The target is a LuxR C-terminal-related transcriptional regulator from Dyadobacter, or possibly one domain of it.

Target sequence: MHLTKFPSFHSNAVIDGFSCLKPREWKILVLIVNDFTNSEIMNALNLKRRTILNLRNSIGDKLGLKDEHTLAIFASANRDVILFRYNLYRAKSGNQAIVLP

Starting nanobody: QVKLEESGGGSVQAGGSLRLSCAASGHIDRDNTMGWFRQVPGKEREGVARINRLVLILWYADSVRDRFTISQDNAKNTVYLQMNSLKLEDTAIYYCTLSEGPFRPRSVKPSVWGQGTQVTVSS

Predicted structure:
Amino acid sequence: MHLTKFPSFHSNAVIDGFSCLKPREWKILVLIVNDFTNSEIMNALNLKRRTILNLRNSIGDKLGLKDEHTLAIFASANRDVILFRYNLYRAKSGNQAIVLP
Amino acid sequence: QVKLEESGGGSVQAGGSLRLSCAASGHIDRDNTMGWFRQVPGKEREGVARINRLVLILWYADSVRDRFTISQDNAKNTVYLQMNSLKLEDTAIYYCTLSEGPFRPRSVKPSVWGQGTQVTVSS
């Protein structure tokens, strides 16, 4: 697994890829884990296709994944850990819900 | 086997509020989806609101969006439906439901149904 390109200026802290995900990136990753298609994610988050593709690439880069197909495989294979880390993130970030249209 | 028990139904005047509760008992998968359906006599059951309890993904029917709020208490295995600004057309039997598997927008097929609770909105 490749280390992400995030700064290690925080002395002895180890920064993993999940800690670098932004709010919309987390929502996209959780929806992928729940088997949402790109079209369904576009509708759920009111985002354009290019934006979804760019955000998926950013997630993959932060997680050390090489392409879009790897992200979907990673999400399927790592559902439990992703959802555990998401719930930690939500607890720190105000416990927001994803409300579908 | 899972059992769902609804409470909080009753009669209210239009513009009023009611809060429905649904307590689940038995073995429940954390990745389940709970929700509410309603049925007006002579019509098919329709989805009202759904919640995935593990990741907090919510859905509402267009007819109730902004008036109804679904929420949960994981410690009690209970979901709630807060119904505000009630209208005559909200009169129905409300059923709590549970679906197994991940929450997906394309398909929701409840595997467990409560007995239903009557909500009556009058002018």
């Amino acid at each position: 697994m490749h280390l992400t390109k995030f700064p290690s200026f925080h002395s002895n802290a180890v920064i993993d890829g999940f800690s670098c995900l932004k709010p919309r990136e987390w929502k996209i990753l959780v929806l992928i884990v729940n088997d949402f298609t790109n079209s369904e994610i576009m509708n759920a988050l009111n985002l354009k296709r290019r934006t979804i593709l760019n955000l998926r690439n950013s997630i993959g880069d932060k997680l050390g994944l090489k392409d879009e197909h790897t992200l979907a495989i990673f999400a399927s294979a790592n559902r439990d850990v992703i959802l555990f880390r998401y719930n930690l993130y939500r607890a720190k970030s105000g416990n927001q819900a994803i409300v579908l249209p | 086997q899972v059992k769902l028990e609804e409470s909080g139904g009753g009669s209210v005047q239009a513009g009023g509020s009611l809060r429905l509760s649904c307590a689940a008992s038995g073995h429940i998968d954390r990745d389940n989806t709970m929700g509410w359906f309603r049925q007006v006599p002579g019509k098919e059951r329709e989805g009202v609101a759904r919640i995935n309890r593990l990741v907090l993904i919510l859905w509402y029917a267009d007819s109730v969006r902004d008036r109804f709020t679904i929420s949960q208490d994981n410690a009690k295995n209970t979901v709630y439906l807060q119904m505000n600004s009630l209208k005559l057309e909200d009169t129905a039997i409300y059923y709590c439901t549970l679906s197994e598997g991940p929450f997906r927008p394309r398909s929701v097929k409840p595997s467990v149904w409560g007995q239903g609770t009557q909500v009556t909105v009058s002018s």

The site includes the target's helix and loop residues from Val30 to Glu40, a helical stretch from Arg79 to Arg90, and the tail from Asn95 to Pro101. Both chains are numbered sequentially, without an antibody scheme. Every structure and effect here is computed rather than measured, with outcomes drawn from comparing predicted interfaces. Each step alters the best design so far, called the template.

We begin with Arg106Lys in CDR3, where the arginine only grazes target Glu40. Its predicted effect is to leave binding about as it is, and the template stays. The lysine finds no steady partner, but there was probably little to lose.

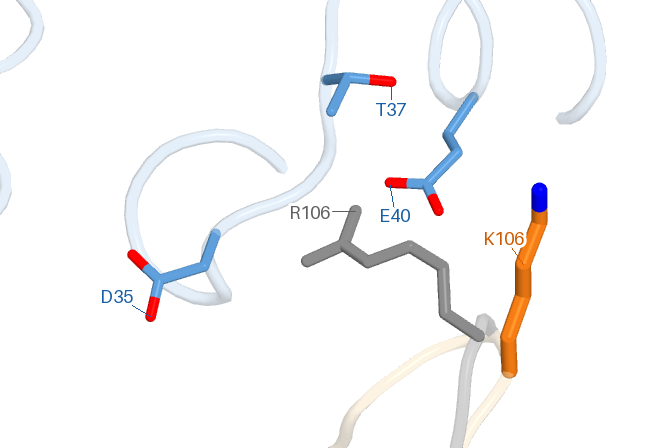
Arg106Lys is shown with the old side chain in gray, the new in orange, and target Asp35, Thr37 and Glu40 in blue. Only one of the repeated predictions is pictured each time, with dashes for its possible hydrogen bonds; a bond that most other predictions lack is treated as absent in the text.

Leu58Arg changes a CDR2 leucine that rests against target Ala97 and Val99 and pairs its backbone with Ile98 and Leu100. The variant is predicted to be a far worse binder than the template. No reliable pose emerges; a long, charged side chain presumably suits this nonpolar patch poorly.

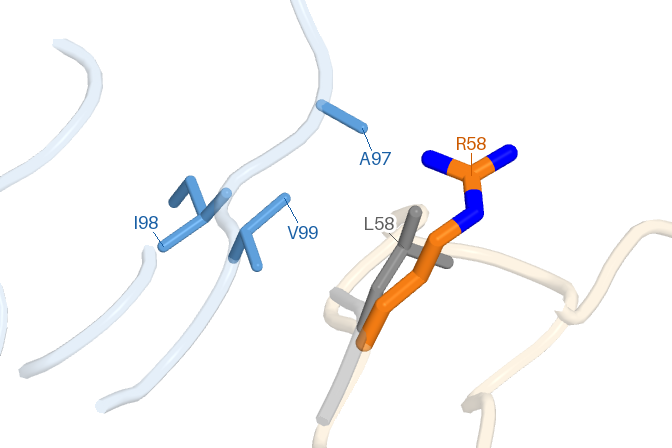
Leu58Arg is shown with target Ala97, Ile98 and Val99.

Leu58Ile replaces that same tail-contacting leucine with its isomer. When you put it in, predicted affinity rises, and this becomes the template. Isoleucine keeps the same partners, while binder Pro102 gains contact with target Arg79. Its beta-branching may favor the extended backbone needed to pair with the tail.

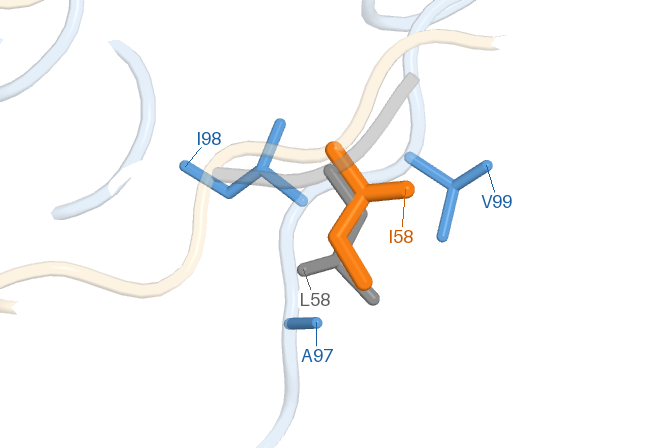
Leu58Ile is shown with target Ala97, Ile98 and Val99.

Asp31Ser and Leu54Ile come together. In CDR1, Asp31 forms a salt bridge with target Arg79; in CDR2, Leu54's backbone hydrogen-bonds to target Arg90. The pair greatly weakens modelled binding and is dropped. Ile54 keeps the backbone bond and touches target Leu83, but Ser31 has no steady partner, and binder Arg106 loses a salt bridge to target Glu40. Lost charge pairing is a plausible cause, though neither change is isolated.

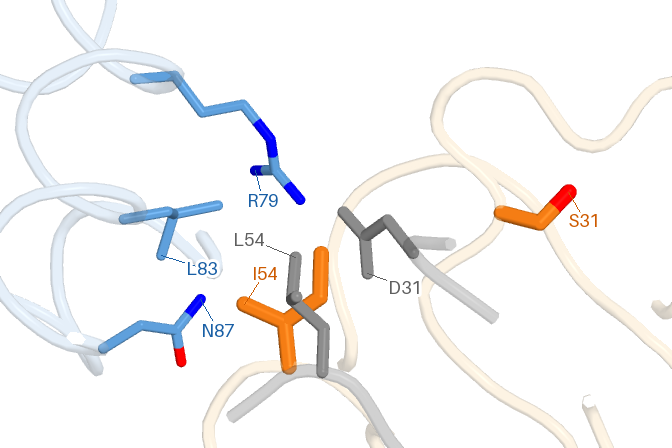
Leu54Ile and Asp31Ser appear with target Arg79, Leu83 and Asn87.

Asn52His changes a CDR2 residue with no steady target contact. The variant is predicted to be a far better binder and becomes the template. Histidine only brushes target Asn34 and Arg79, which hardly explains so large a gain. It may help seat the loop, since binder Leu54 now rests against target Asn87 and binder Ile57 reaches target Leu31.

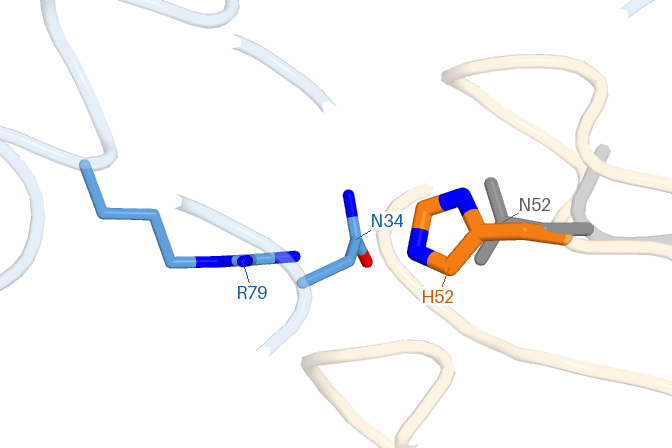
Asn52His appears with target Asn34 and Arg79.

The next step combines Val55Ser and Ser111Asp. The CDR2 valine lies against target Val30 and Tyr86, while the CDR3 serine has no steady partner. With both in place, predicted affinity rises, and both enter the template. Ser55 hydrogen-bonds to target Asn34, and Asp111 remains unengaged. The new bond may explain the gain, but the two effects cannot be separated.

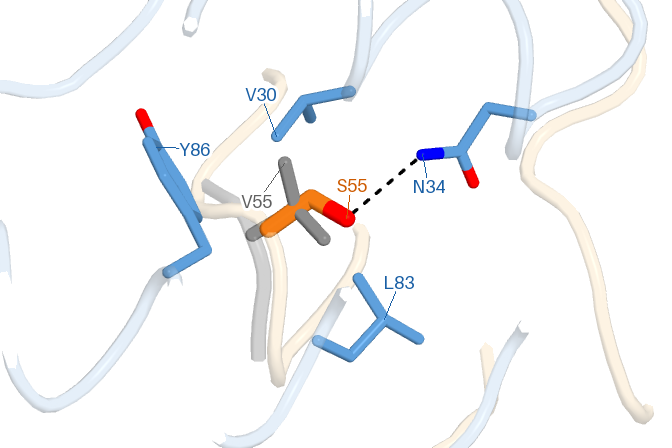
Val55Ser is drawn with target Val30, Asn34, Leu83 and Tyr86.

Asp31Phe and Gly101Leu replace the aspartate that pairs with target Arg79, close to the like-charged Asp80, and a CDR3 glycine that skims Arg79. Their computed effect is to weaken binding sharply, so the template stands. Neither new residue holds a contact, and binder Arg104 and Arg106 lose hydrogen bonds to the target's backbone. The missing salt bridge, a disturbed CDR3, or both could be responsible.

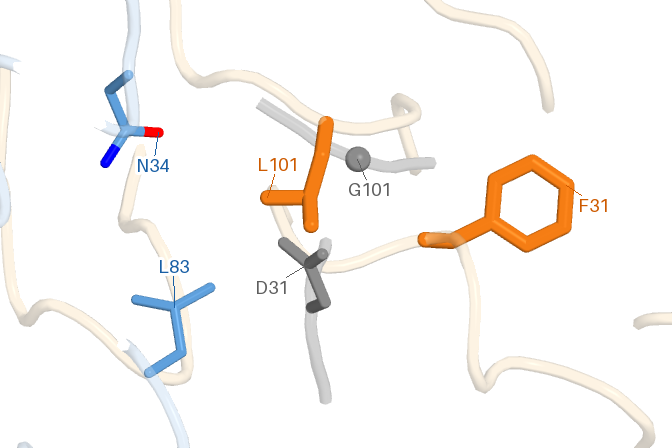
Asp31Phe and Gly101Leu appear with target Asn34 and Leu83, with the old binder laid onto the new pose.

Ser55Thr and Ile58Val alter the serine bonded to target Asn34 and the isoleucine against target Ala97 and Val99. The variant is expected to be a worse binder and is set aside. Thr55 touches target Val30 but lacks the Asn34 bond, while Val58 keeps its backbone pairing but loses Ala97. Either loss could matter.

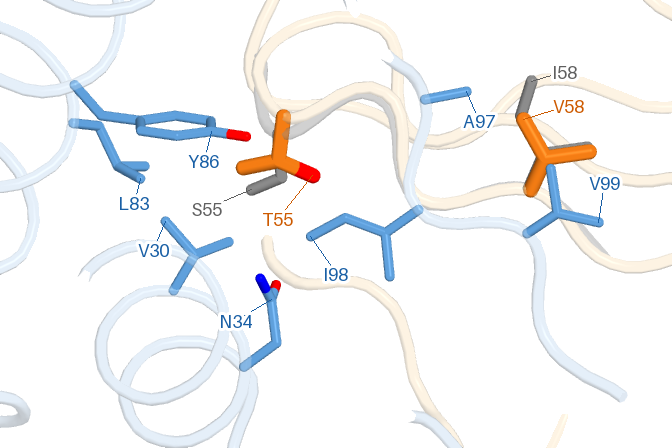
Ile58Val and Ser55Thr appear with target residues including Val30, Asn34, Ala97 and Val99.

Ser55Lys and Phe103Trp change that serine again, along with a CDR3 phenylalanine nestled against target Asn34, Phe36 and Leu100. When you introduce them, predicted affinity falls steeply, and neither is kept. Tryptophan retains the old partners, whereas Lys55 loses Asn34 and bonds through its backbone to target Arg90. Neighboring CDR2 contacts shift too, which casts suspicion on lysine without clearing tryptophan.

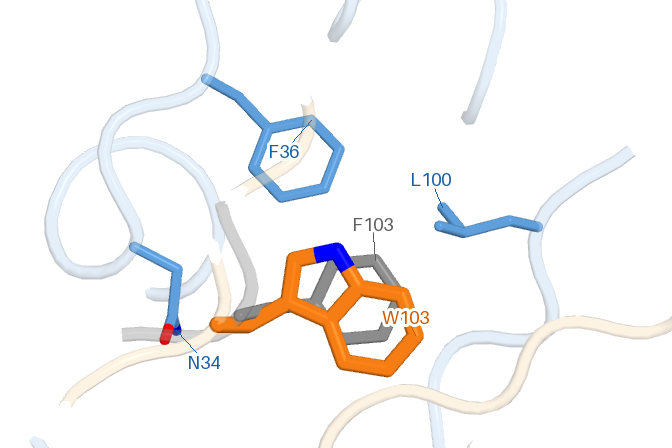
Phe103Trp is drawn with target Asn34, Phe36 and Leu100.

Leu56Ser replaces a CDR2 leucine that leans on target Arg90 and Ala97 and pairs its backbone with Ile98. The change greatly weakens predicted binding and is discarded. Serine keeps Ala97 and the pairing, and hydrogen-bonds to Arg90, but binder Leu54 loses its own bond to that arginine. A polar contact apparently cannot replace leucine's nonpolar bulk.

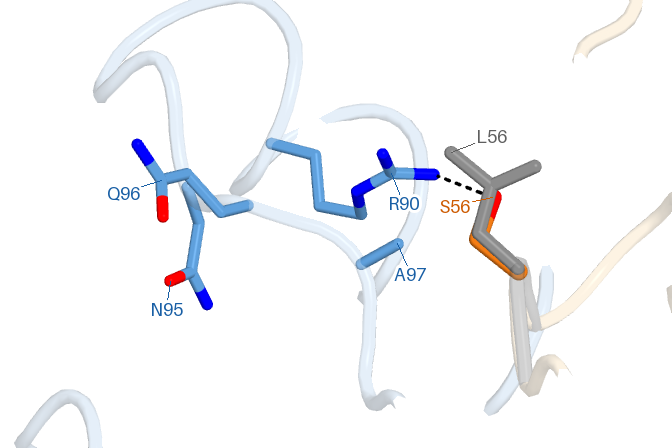
Leu56Ser is drawn with target Arg90, Asn95, Gln96 and Ala97.

Ile57Leu changes a CDR2 residue spanning target Leu31, Asn34 and Phe36 and the tail's Ile98 and Leu100. The variant is modelled as a far worse binder, so isoleucine stays. Leucine gains target Val30 but loses Leu100, and binder Trp59 and Arg65 lose tail contacts too. Since the two side chains are isomers, shape seems to matter here.

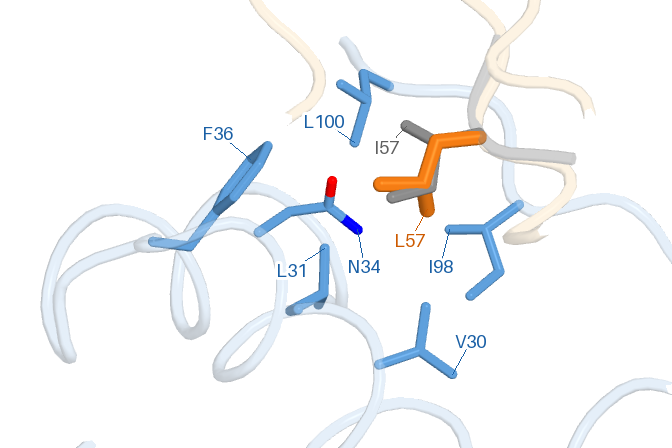
Ile57Leu appears among target Val30, Leu31, Asn34, Phe36, Ile98 and Leu100.

His52Asn restores the starting residue where histidine lightly touches target Asn34 and Arg79. With asparagine back, predicted affinity falls, and the template keeps histidine. Asn52 only brushes Asn34, while binder Leu54 and Trp59 lose target Leu83 and Leu100, respectively. This again suggests that histidine helps position its neighbors.

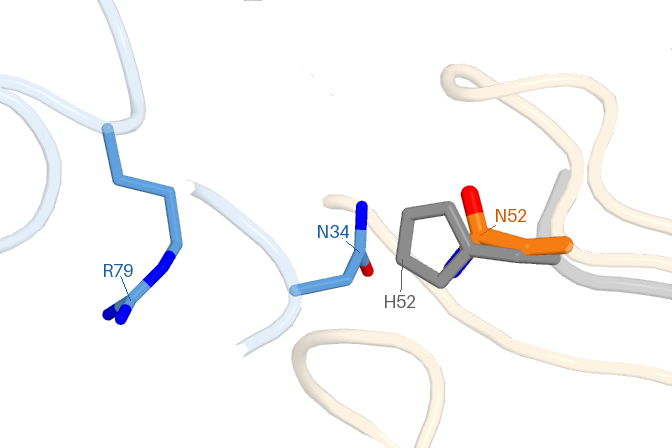
His52Asn appears with target Asn34 and Arg79.

Pro105Asp replaces a CDR3 proline lying against target Phe36 and Glu40. Its predicted effect is to weaken binding, and it is not kept. Aspartate makes no lasting contact, and binder Arg104 and Arg106 lose bonds to the target's backbone. Proline probably braces the loop, and Glu40 may also repel an acid.

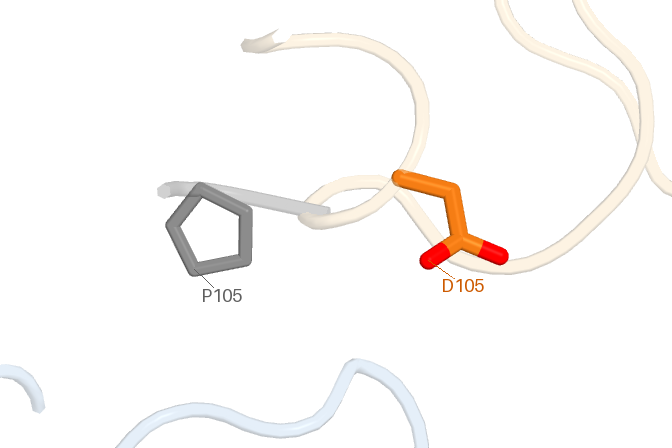
Pro105Asp is shown with the old binder laid onto the new pose and no target residue near enough to draw.

Arg106His revisits an arginine that, in this template, lies along target Glu40, forms a salt bridge with it and bonds to Asp35's backbone. The variant is predicted to be a worse binder and is dropped. Histidine offers only a hydrogen bond to Glu40, likely because it is shorter and mostly neutral. Lysine was tolerated earlier, but it kept the charge, and the position was then barely engaged.

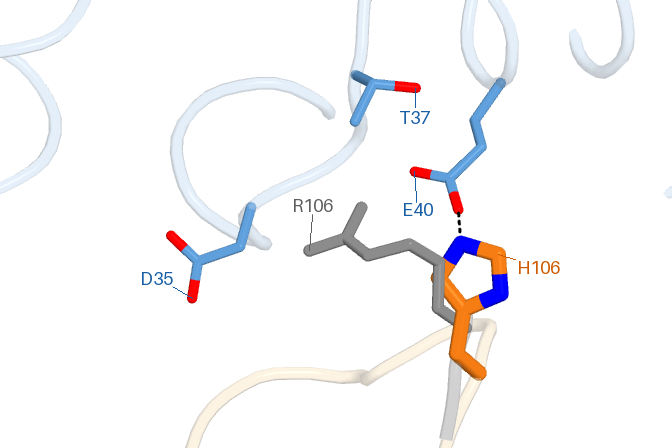
Arg106His is shown with target Asp35, Thr37 and Glu40.

Pro102Lys changes a CDR3 proline touching target Asn34, Asp35 and Arg79. When you put lysine here, computed affinity falls, so proline stays. Lysine adds a salt bridge to Asp35 but loses Arg79, and binder Arg104 loses its backbone pairing with target Asn34. The proline's hold on loop shape may be worth more than the added charge pair.

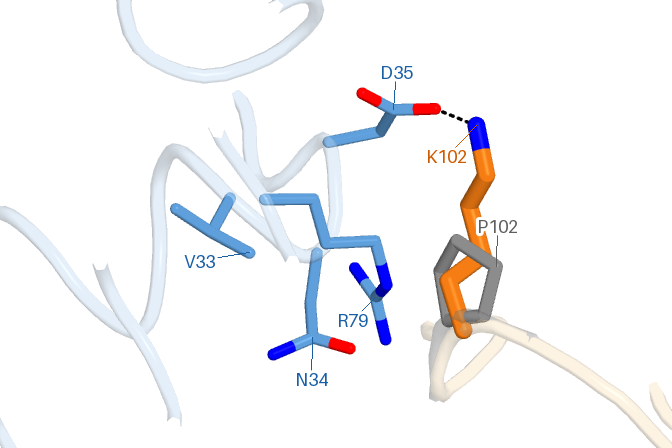
Pro102Lys is drawn with target Val33, Asn34, Asp35 and Arg79.

Ile57Thr returns to the isoleucine between target Leu31, Asn34, Phe36 and the tail. The change greatly weakens predicted binding, and the template stands. Threonine touches only target Ile98 and Leu100, and binder Ser55 loses its bond to target Asn34. Taken with the leucine variant, this suggests the position needs both beta-branching and nonpolar bulk.

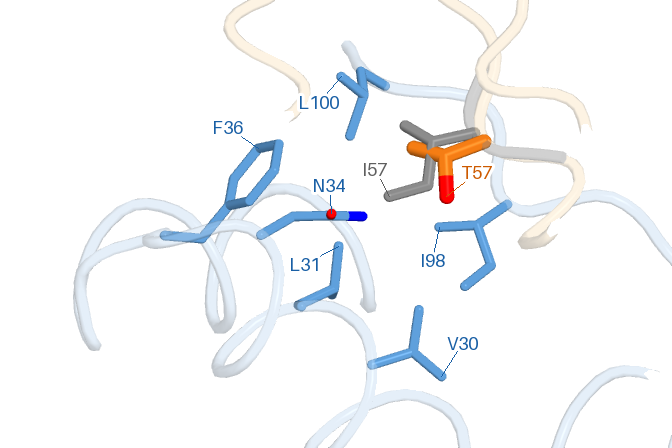
Ile57Thr appears among target Val30, Leu31, Asn34, Phe36, Ile98 and Leu100.

The best design carries Asn52His, Val55Ser, Leu58Ile and Ser111Asp. It has a confidently modelled interface and is predicted to bind far better than the starting nanobody.

Final sequence: QVKLEESGGGSVQAGGSLRLSCAASGHIDRDNTMGWFRQVPGKEREGVARIHRLSLIIWYADSVRDRFTISQDNAKNTVYLQMNSLKLEDTAIYYCTLSEGPFRPRSVKPDVWGQGTQVTVSS

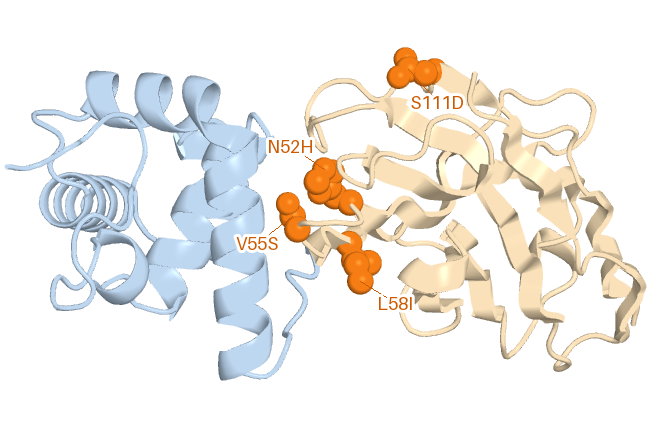
The whole final complex shows the target in pale blue and the binder in pale orange, with side chains that differ from the start as orange spheres.

The predictions favor a binder whose CDR2 pairs its backbone with target Ile98 and Leu100 and presents closely fitting nonpolar side chains: leucine at 56 and isoleucine at 57 and 58. Binder Trp59, Tyr60 and Arg65 extend that hold on the tail. Histidine is preferred at binder position 52, probably for an indirect effect. Ser55 bonded to target Asn34 and Asp31 paired with target Arg79 also look useful, though that evidence comes from paired changes. In CDR3, the favored arrangement keeps prolines at 102 and 105, Phe103 against target Phe36 and Leu100, and a long, positive side chain at 106 for target Glu40.

The predictions disfavor small polar residues at binder positions 56 and 57, arginine at 58, and charged replacements for these prolines. They also caution against treating isomers as interchangeable: at both 57 and 58, this target prefers isoleucine to leucine.